Biochemist: The target is an anti-sigma factor antagonist from Mycolicibacterium: MVVLTATGVIDSTTAPALYGAAAVAVKKDPEGFVFDFTTVELLTSAGIQVLITTMRMLGPDVGFAVAADGPATSRQLETTGVTEHIGLHPTLERALDAVTGRSAQS

The starting antibody Fv, numbered sequentially along each chain, is: VH: EVQLVESGGGLVQPGGSLRLSCAASGFTLSFYFLHWVRQAPGKGLEWVAATNDLTDLETYADSVKGRFTISADTSKNTAYLQMNSLRAEDTAVYYCARTKNFFSDTFAYWGQGTLVTVSS VL: DIQMTQSPSSLSASVGDRVTITCRASQSVVFMLAWYQQKPGKAPKLLIYSTDSLASGVPSRFSGSRSGTDFTLTISSLQPEDFATYYCQQDLRGFTFGQGTKVEIK

Predicted complex (target, then binder):
């Protein structure tokens, strides 16, 4: 299980570092992967591209989710339609539950 | 300036093997996804494989899984496509392509292509 | 897999005409849709990425748009150099090209 926590602004100047961290984590062949964006202040299209590229690198058999609950993060994901493909949860605990399958069993 | 130069195409019999090369210049290959895309004569584009040295990621189209192997030699800034068990339907021009940036998958840079003909 | 269906397969038009080409995804690809131009004997050239963003050096007569799973490439005033085959491509899950649309000058 990988949890990758980000803070502040995710834009074209900061997205490269987020991608680099994601790439290192994907190389570890995780059973599940969660981005914790609960303390992210602003998520732009560059950050959304990192999410999509990470999902693609992990493949369909690895659980993948995002934790976010704010107007400049979760709403950006909802309005773009990305939530049709990437699980969005308001807390890290709920995102972890979804990726590990615990909520699906209860 | 970004350049990609494919080589290694030619005529090969069914069941044979060929190794394609993509020599990159103007950028460091290891940071980018590098792709192979092919086009059969008179047909459309088909994605074949991708590699990213930073993540050790290799992905393949279902049509080539188990037969083709993509790789890179970062010391030579060159990517390779090893094609084994070749079939007539593999006949195509093979392009290598680089993405727009290192976390994107739009093909902003293309080589000139190299022709592979699989025929008896 | 996400299938991309282009229409029409070919068209003939005069210089100055407004040309539209449509690409339909079999499921949502969000904004992850690119357009390429290919001239005979040449490699493809990226025209538009992320639905409506022009690639560097591409004339402003090219534009892209989306309505749900339908994507449109528009050439507002066809020029002689626009005689080519055009391909759409999704890059949300895998890399699937449309079958192409050949634009011929009358």
């Amino acid at each position: 299980m990988v949890v990758l926590t980000a803070t502040g602004v995710i834009d074209s100047t900061t997205a490269p570092a987020l991608y680099g961290a994601a790439a290192v984590a994907v190389k570890k062949d995780p059973e599940g992967f969660v981005f914790d964006f609960t303390t992210v202040e602003l998520l732009t299209s560059a950050g959304i591209q990192v999410l999509i590229t990470t999902m693609r690198m992990l493949g369909p058999d690895v659980g993948f989710a995002v934790a976010a609950d704010g107007p400049a993060t979760s709403r950006q994901l909802e309005t773009t339609g990305v939530t049709e493909h990437i699980g969005l949860h308001p807390t890290l605990e709920r995102a972890l539950d979804a990726v590990t399958g615990r909520s699906a069993q209860s | 300036e970004v350049q990609l130069v494919e080589s290694g195409g030619g005529l090969v019999q069914p069941g044979g093997s060929l190794r394609l090369s993509c020599a990159a210049s103007g950028f460091t290959l290891s940071f980018y996804f590098l792709h192979w895309v092919r086009q059969a004569p008179g047909k459309g584009l088909e994605w074949v494989a991708a590699t990213n040295d930073l993540t050790d990621l290799e992905t393949y189209a279902d049509s080539v899984k188990g037969r083709f192997t993509i790789s890179a030699d970062t010391s030579k800034n060159t990517a390779y496509l090893q094609m084994n068990s070749l079939r007539a339907e593999d006949t195509a021009v093979y392009y290598c392509a680089r993405t727009k940036n290192f976390f994107s998958d739009t093909f902003a840079y293309w080589g000139q292509g190299t022709l592979v003909t699989v025929s008896s | 897999d996400i299938q991309m269906t282009q229409s029409p397969s070919s068209l003939s038009a005069s210089v100055g005409d407004r040309v539209t080409i449509t690409c339909r995804a079999s499921q949502s690809v969000v904004f992850m849709l690119a357009w390429y131009q290919q001239k005979p004997g040449k490699a493809p050239k990226l025209l538009i990425y992320s639905t409506d963003s022009l690639a560097s050096g591409v004339p402003s007569r090219f534009s892209g748009s989306r309505s749900g799973t339908d994507f449109t490439l528009t050439i507002s005033s066809l020029q002689p150099e626009d005689f080519a085959t055009y391909y759409c491509q999704q890059d949300l899950r895998g890399f699937t090209f449309g079958q192409g649309t050949k634009v011929e000058i009358k």

Structural biologist: All the structures and outcomes here are computed, and none is measured.

Biochemist: The first trial puts phenylalanine in place of heavy Asn52, which only grazes target Tyr19 from CDR-H2. Would that hurt the binder's grip?

Structural biologist: Yes, predicted binding weakens sharply, and no reliable pose emerges. The ring may be too bulky for this spot.

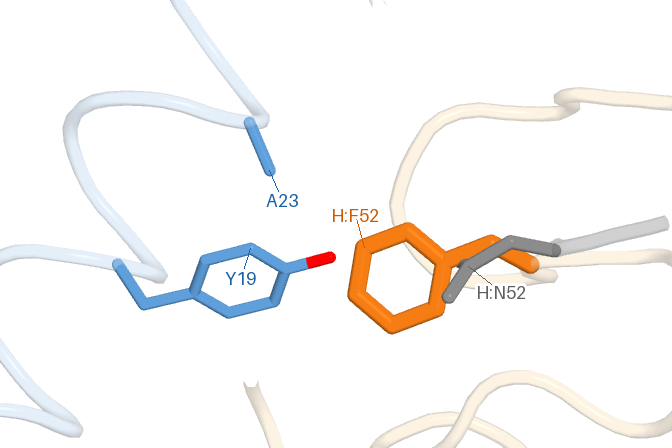
Phenylalanine in place of heavy Asn52 near target Tyr19 and Ala23, with the old side chain gray, the new one orange and target residues blue. These views use one predicted model apiece and draw its polar contacts as dashes; some don't hold up in repeat predictions, and the text doesn't count them.

Biochemist: Next come glutamine in place of heavy Phe103 and leucine in place of light Phe31. Phe103 lies against target Ala15, Tyr19, Gln49 and Val50, its backbone hydrogen-bonding to Thr53, while Phe31 meets target Ile48 and Thr80. Could these cost some grip?

Structural biologist: Yes, the modelled grip loosens greatly, leaving no dependable pose. Both rings probably supply useful nonpolar surface, but the mutations' effects can't be separated.

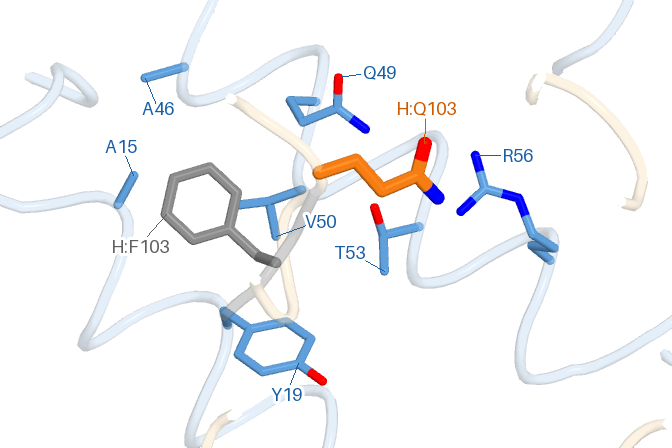
Glutamine in place of heavy Phe103, overlaid on the earlier pose near target Ala15, Tyr19, Gln49 and Val50.

Biochemist: Light Arg93, in CDR-L3, rests on target Met55 and hydrogen-bonds to the backbone of target His85. Does glycine in its place lose or gain affinity?

Structural biologist: It loses a great deal of predicted affinity, and the pose becomes uncertain. Glycine has no side chain for either contact and may also loosen the loop.

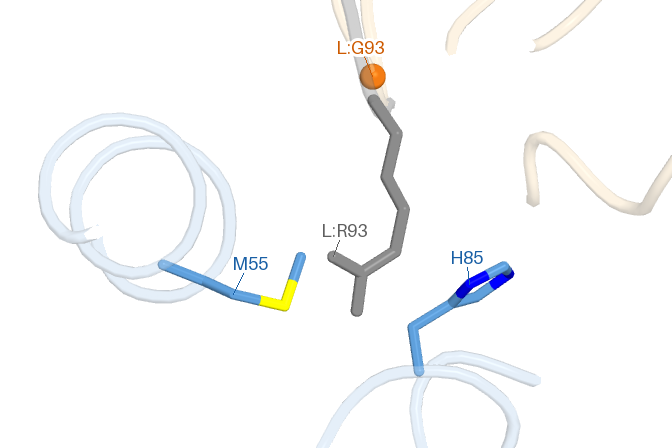
Glycine in place of light Arg93, with target Met55 and His85.

Biochemist: Heavy Phe33, in CDR-H1, touches target Thr53 and Met57. With tyrosine in its place, would binding suffer?

Structural biologist: Yes, it is predicted to suffer, with no convincing pose. Tyrosine adds only a hydroxyl, which may lack room or a polar partner there.

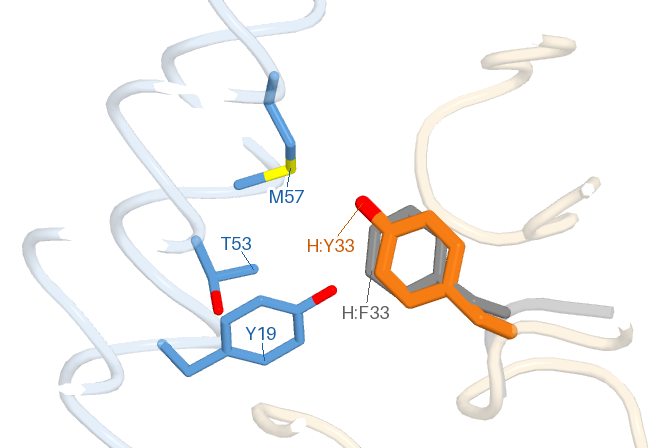
Tyrosine in place of heavy Phe33, with target Tyr19, Thr53 and Met57.

Biochemist: Would threonine in place of heavy Phe103, the CDR-H3 ring against target Ala15, Tyr19, Gln49 and Val50, hurt the grip?

Structural biologist: Yes, computed binding is far weaker, and the binder can't be placed reliably. This mutation stands alone, so Phe103 itself matters, presumably because a short polar side chain can't span that patch.

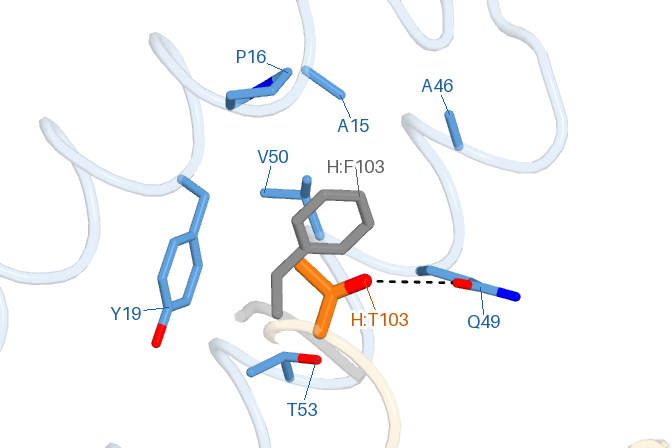
Threonine in place of heavy Phe103, with target Ala15, Tyr19, Gln49 and Val50.

Biochemist: Light Met32, in CDR-L1, contacts target Ile52. Could phenylalanine in its place cost some grip?

Structural biologist: No, the predicted grip stays about the same. The ring keeps target Ile52 and also reaches Ile48 and Gln49, so there seems to be room, but the extra contact brings no clear benefit. The starting design remains the best design so far.

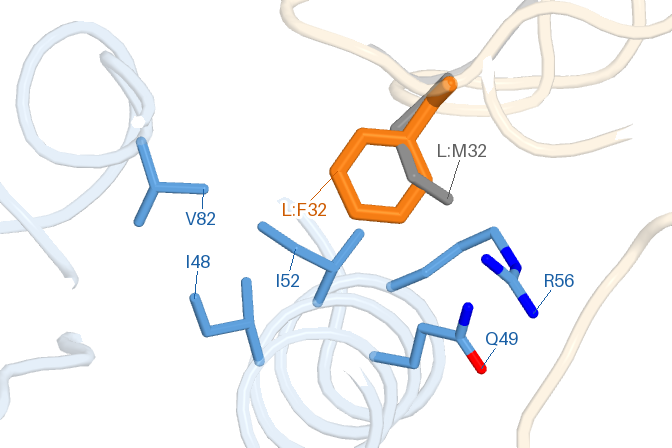
Phenylalanine in place of light Met32, with target Ile48, Gln49 and Ile52.

Biochemist: Now take asparagine in place of light Asp91, whose backbone hydrogen-bonds to target Arg56, with isoleucine in place of light Leu92, which touches target Ile52 and His85. Is affinity lost or gained?

Structural biologist: Predicted affinity rises, and both mutations carry forward. The old contacts persist, and Ile92 adds its own backbone hydrogen bond to target Arg56. The loop may sit more favorably, though neither mutation can be credited alone.

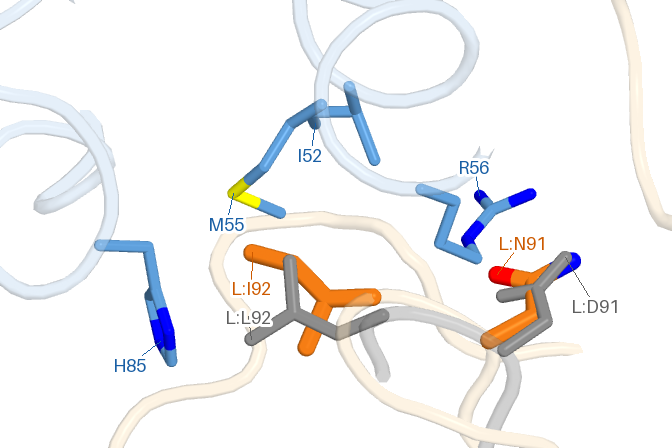
Asparagine in place of light Asp91 and isoleucine in place of light Leu92, with target Ile52, Arg56 and His85.

Biochemist: Heavy Phe103 now touches target Pro16 as well, and light Val30 meets target Thr80 and Val82. With tyrosine in place of Phe103 and threonine in place of Val30, would binding suffer?

Structural biologist: Yes, modelled binding falls far below the best design so far, without a trustworthy pose. Each mutation brings a hydroxyl into a largely nonpolar contact, and either or both could be responsible.

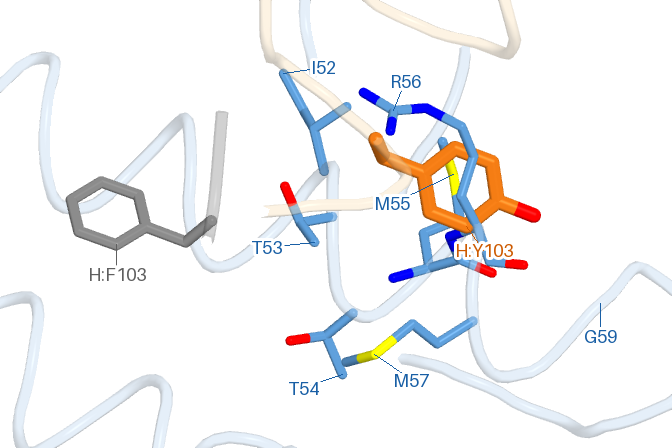
Tyrosine in place of heavy Phe103, overlaid on the earlier pose near target Ile52, Thr53, Arg56 and Met57.

Biochemist: Heavy Asn52 still just brushes target Tyr19. Would phenylalanine in its place hurt the grip in this background?

Structural biologist: Yes, predicted binding weakens. The ring reaches target Met57, heavy Thr55 shifts from target Ala23 to Val26 and Lys27, and light Phe95 picks up target Arg56. The added bulk seems to displace CDR-H2.

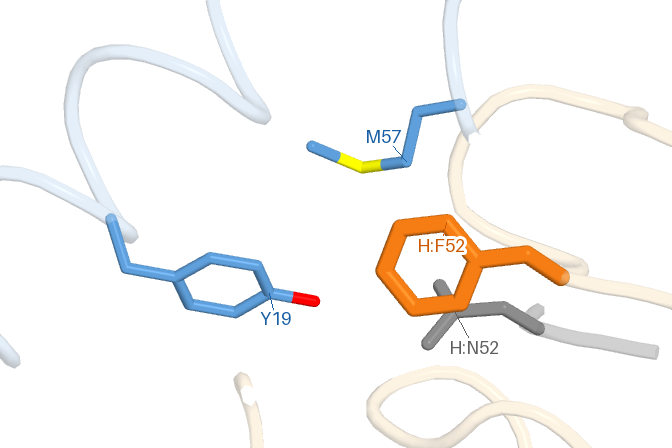
Phenylalanine in place of heavy Asn52, with target Tyr19 and Met57.

Biochemist: In the best design so far, heavy Thr55 sits against target Ala23 and Met57. Could alanine in its place cost some grip?

Structural biologist: No, the computed grip tightens, and the mutation is kept. Ala55 retains target Ala23 but gives up Met57. Heavy Asp56 gains packing against target Lys27 and light Phe95 against target Arg56, while heavy Phe102 leaves target Pro16. A smaller side chain may let the loop settle better against the helix.

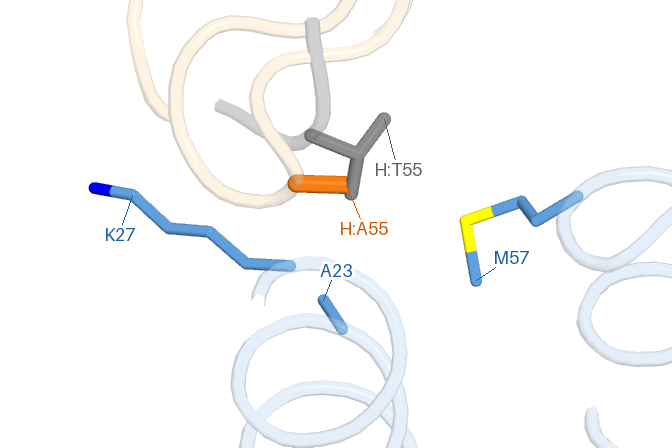
Alanine in place of heavy Thr55, with target Ala23, Lys27 and Met57.

Biochemist: Consider glycine in place of heavy Asp56, which leans on target Lys27, with proline in place of heavy Phe103, still on the patch around target Tyr19 and Val50. Does affinity fall or rise?

Structural biologist: Predicted affinity falls steeply, and no credible pose remains. Glycine removes a negative charge beside the lysine, while proline removes the aromatic ring and constrains the backbone that bonded to target Thr53. Their shares of the loss are unknown.

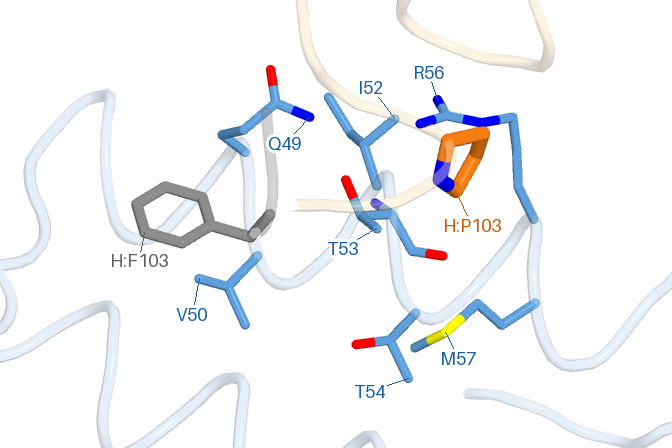
Proline in place of heavy Phe103, overlaid on the earlier pose near target Gln49, Val50 and Thr53.

Biochemist: Heavy Asn52 now hydrogen-bonds to target Tyr19. With phenylalanine in its place here, would binding suffer?

Structural biologist: Yes, it is expected to suffer badly. The ring touches target Tyr19, Ala23 and Met57, and heavy Phe102 regains target Pro16. But the hydrogen bond goes, heavy Ala55 loses target Ala23, and heavy Asp56 loses target Lys27. As before, the ring probably crowds its own loop out of position.

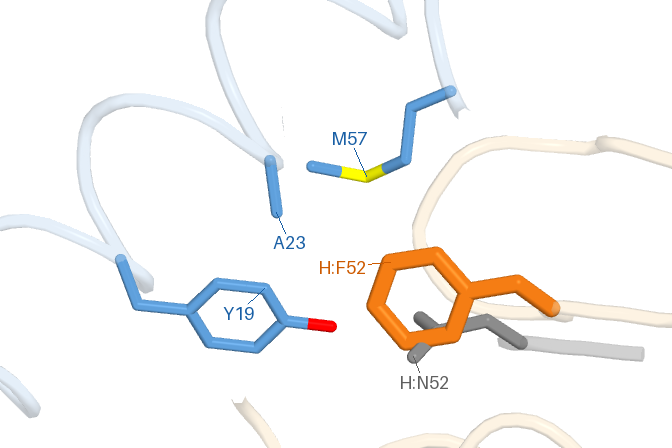
Phenylalanine in place of heavy Asn52, with target Tyr19, Ala23 and Met57.

Biochemist: Light Ile92 contacts target Ile52 and His85, while light Arg93 rests on target Met55 and hydrogen-bonds to both the backbone and side chain of His85. Would aspartate in place of Ile92, with threonine in place of Arg93, hurt the grip?

Structural biologist: Yes, modelled binding is much weaker, with the pose unresolved. Aspartate brings charge to a nonpolar contact, and threonine lacks arginine's reach. That fits the earlier glycine result at light 93, though it isolates neither mutation.

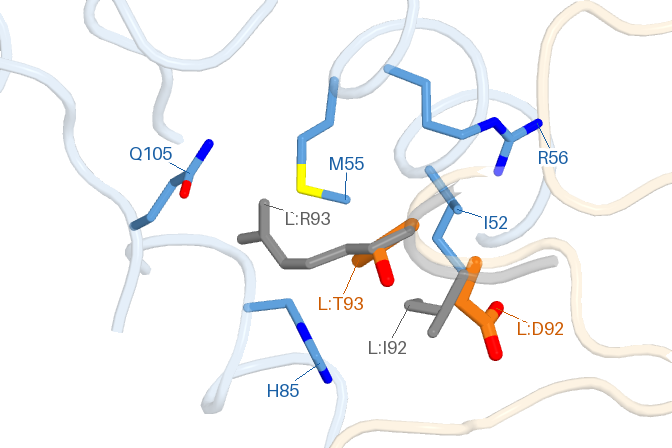
Aspartate in place of light Ile92 and threonine in place of light Arg93, overlaid on the earlier pose near target Ile52, Met55 and His85.

Biochemist: Heavy Leu54 lies against target Ala23. Could serine in its place cost some grip?

Structural biologist: Yes, the predicted grip loosens. The backbone of Ser54 hydrogen-bonds to target Lys27, but both it and heavy Ala55 lose contact with target Ala23. The new bond apparently doesn't repay the lost nonpolar packing.

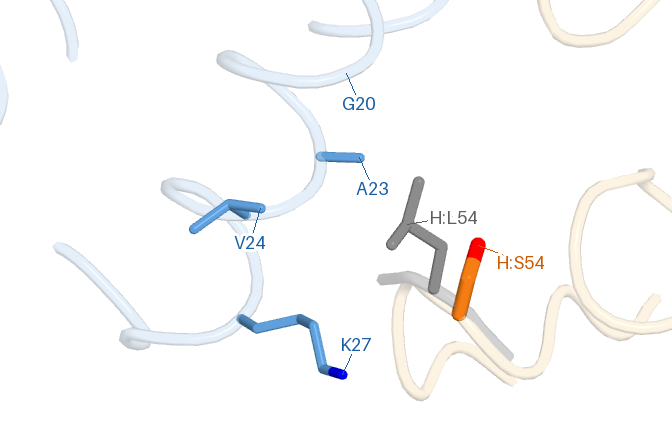
Serine in place of heavy Leu54, with target Ala23 and Lys27.

Biochemist: Heavy Thr106, in CDR-H3, makes no consistent contact with the target. Does tyrosine in its place lose or gain affinity?

Structural biologist: It gains predicted affinity and is kept. Tyr106 only skims target Gln49, so the contacts don't explain the gain.

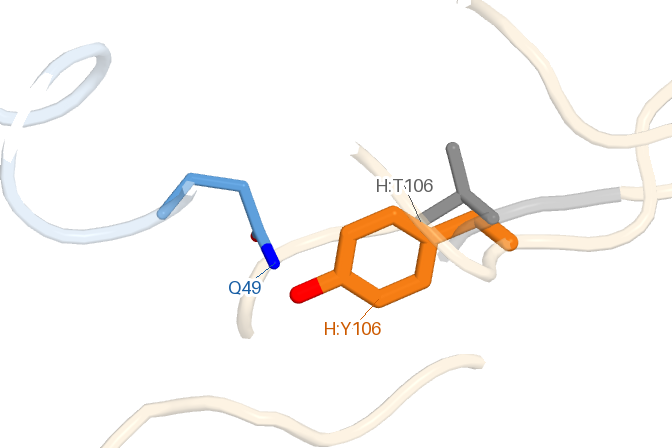
Tyrosine in place of heavy Thr106, with target Gln49.

Biochemist: Which design comes out best overall?

Structural biologist: The one with light Asn91 and Ile92 and heavy Ala55 and Tyr106. It is predicted to bind far better than the starting design, though its modelled interface is only moderately certain. Its sequence is: VH: EVQLVESGGGLVQPGGSLRLSCAASGFTLSFYFLHWVRQAPGKGLEWVAATNDLADLETYADSVKGRFTISADTSKNTAYLQMNSLRAEDTAVYYCARTKNFFSDYFAYWGQGTLVTVSS VL: DIQMTQSPSSLSASVGDRVTITCRASQSVVFMLAWYQQKPGKAPKLLIYSTDSLASGVPSRFSGSRSGTDFTLTISSLQPEDFATYYCQQNIRGFTFGQGTKVEIK

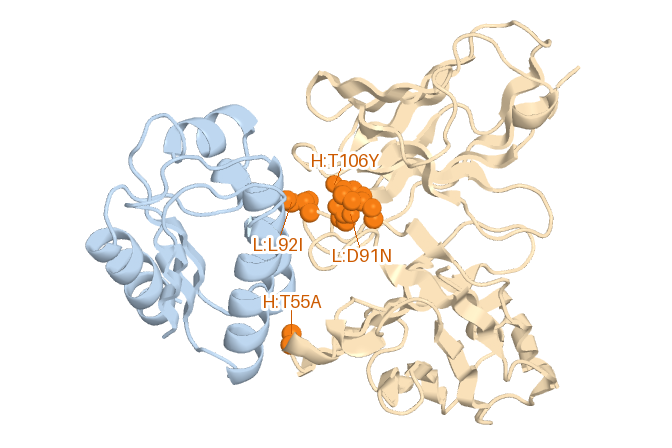
The whole final complex, with the target pale blue, the binder pale orange and the side chains that differ from the start as orange spheres.

Biochemist: What does this target want from a binder?

Structural biologist: The predictions favor nonpolar cover for its helices: phenylalanine at heavy 103 over target Ala15, Tyr19 and Val50, phenylalanine at heavy 33 against target Thr53 and Met57, and leucine at heavy 54 on target Ala23. Nearby, they favor compact residues, with asparagine at heavy 52 bonding to target Tyr19 and alanine at heavy 55. Tyrosine is preferred to threonine at heavy 106.

In the light chain, they favor asparagine at 91 paired with isoleucine at 92, which covers target Ile52, and a long arginine at 93 reaching target Met55 and His85. Light 32 accepts methionine or phenylalanine. Target Arg56 is held by the backbone of light Asn91 and a salt bridge from heavy Asp105, a position left untested.

The predictions argue against a bulky ring at heavy 52, a hydroxyl on the heavy 33 ring, small polar residues at heavy 54 or 103, and stripping the side chain from light 93.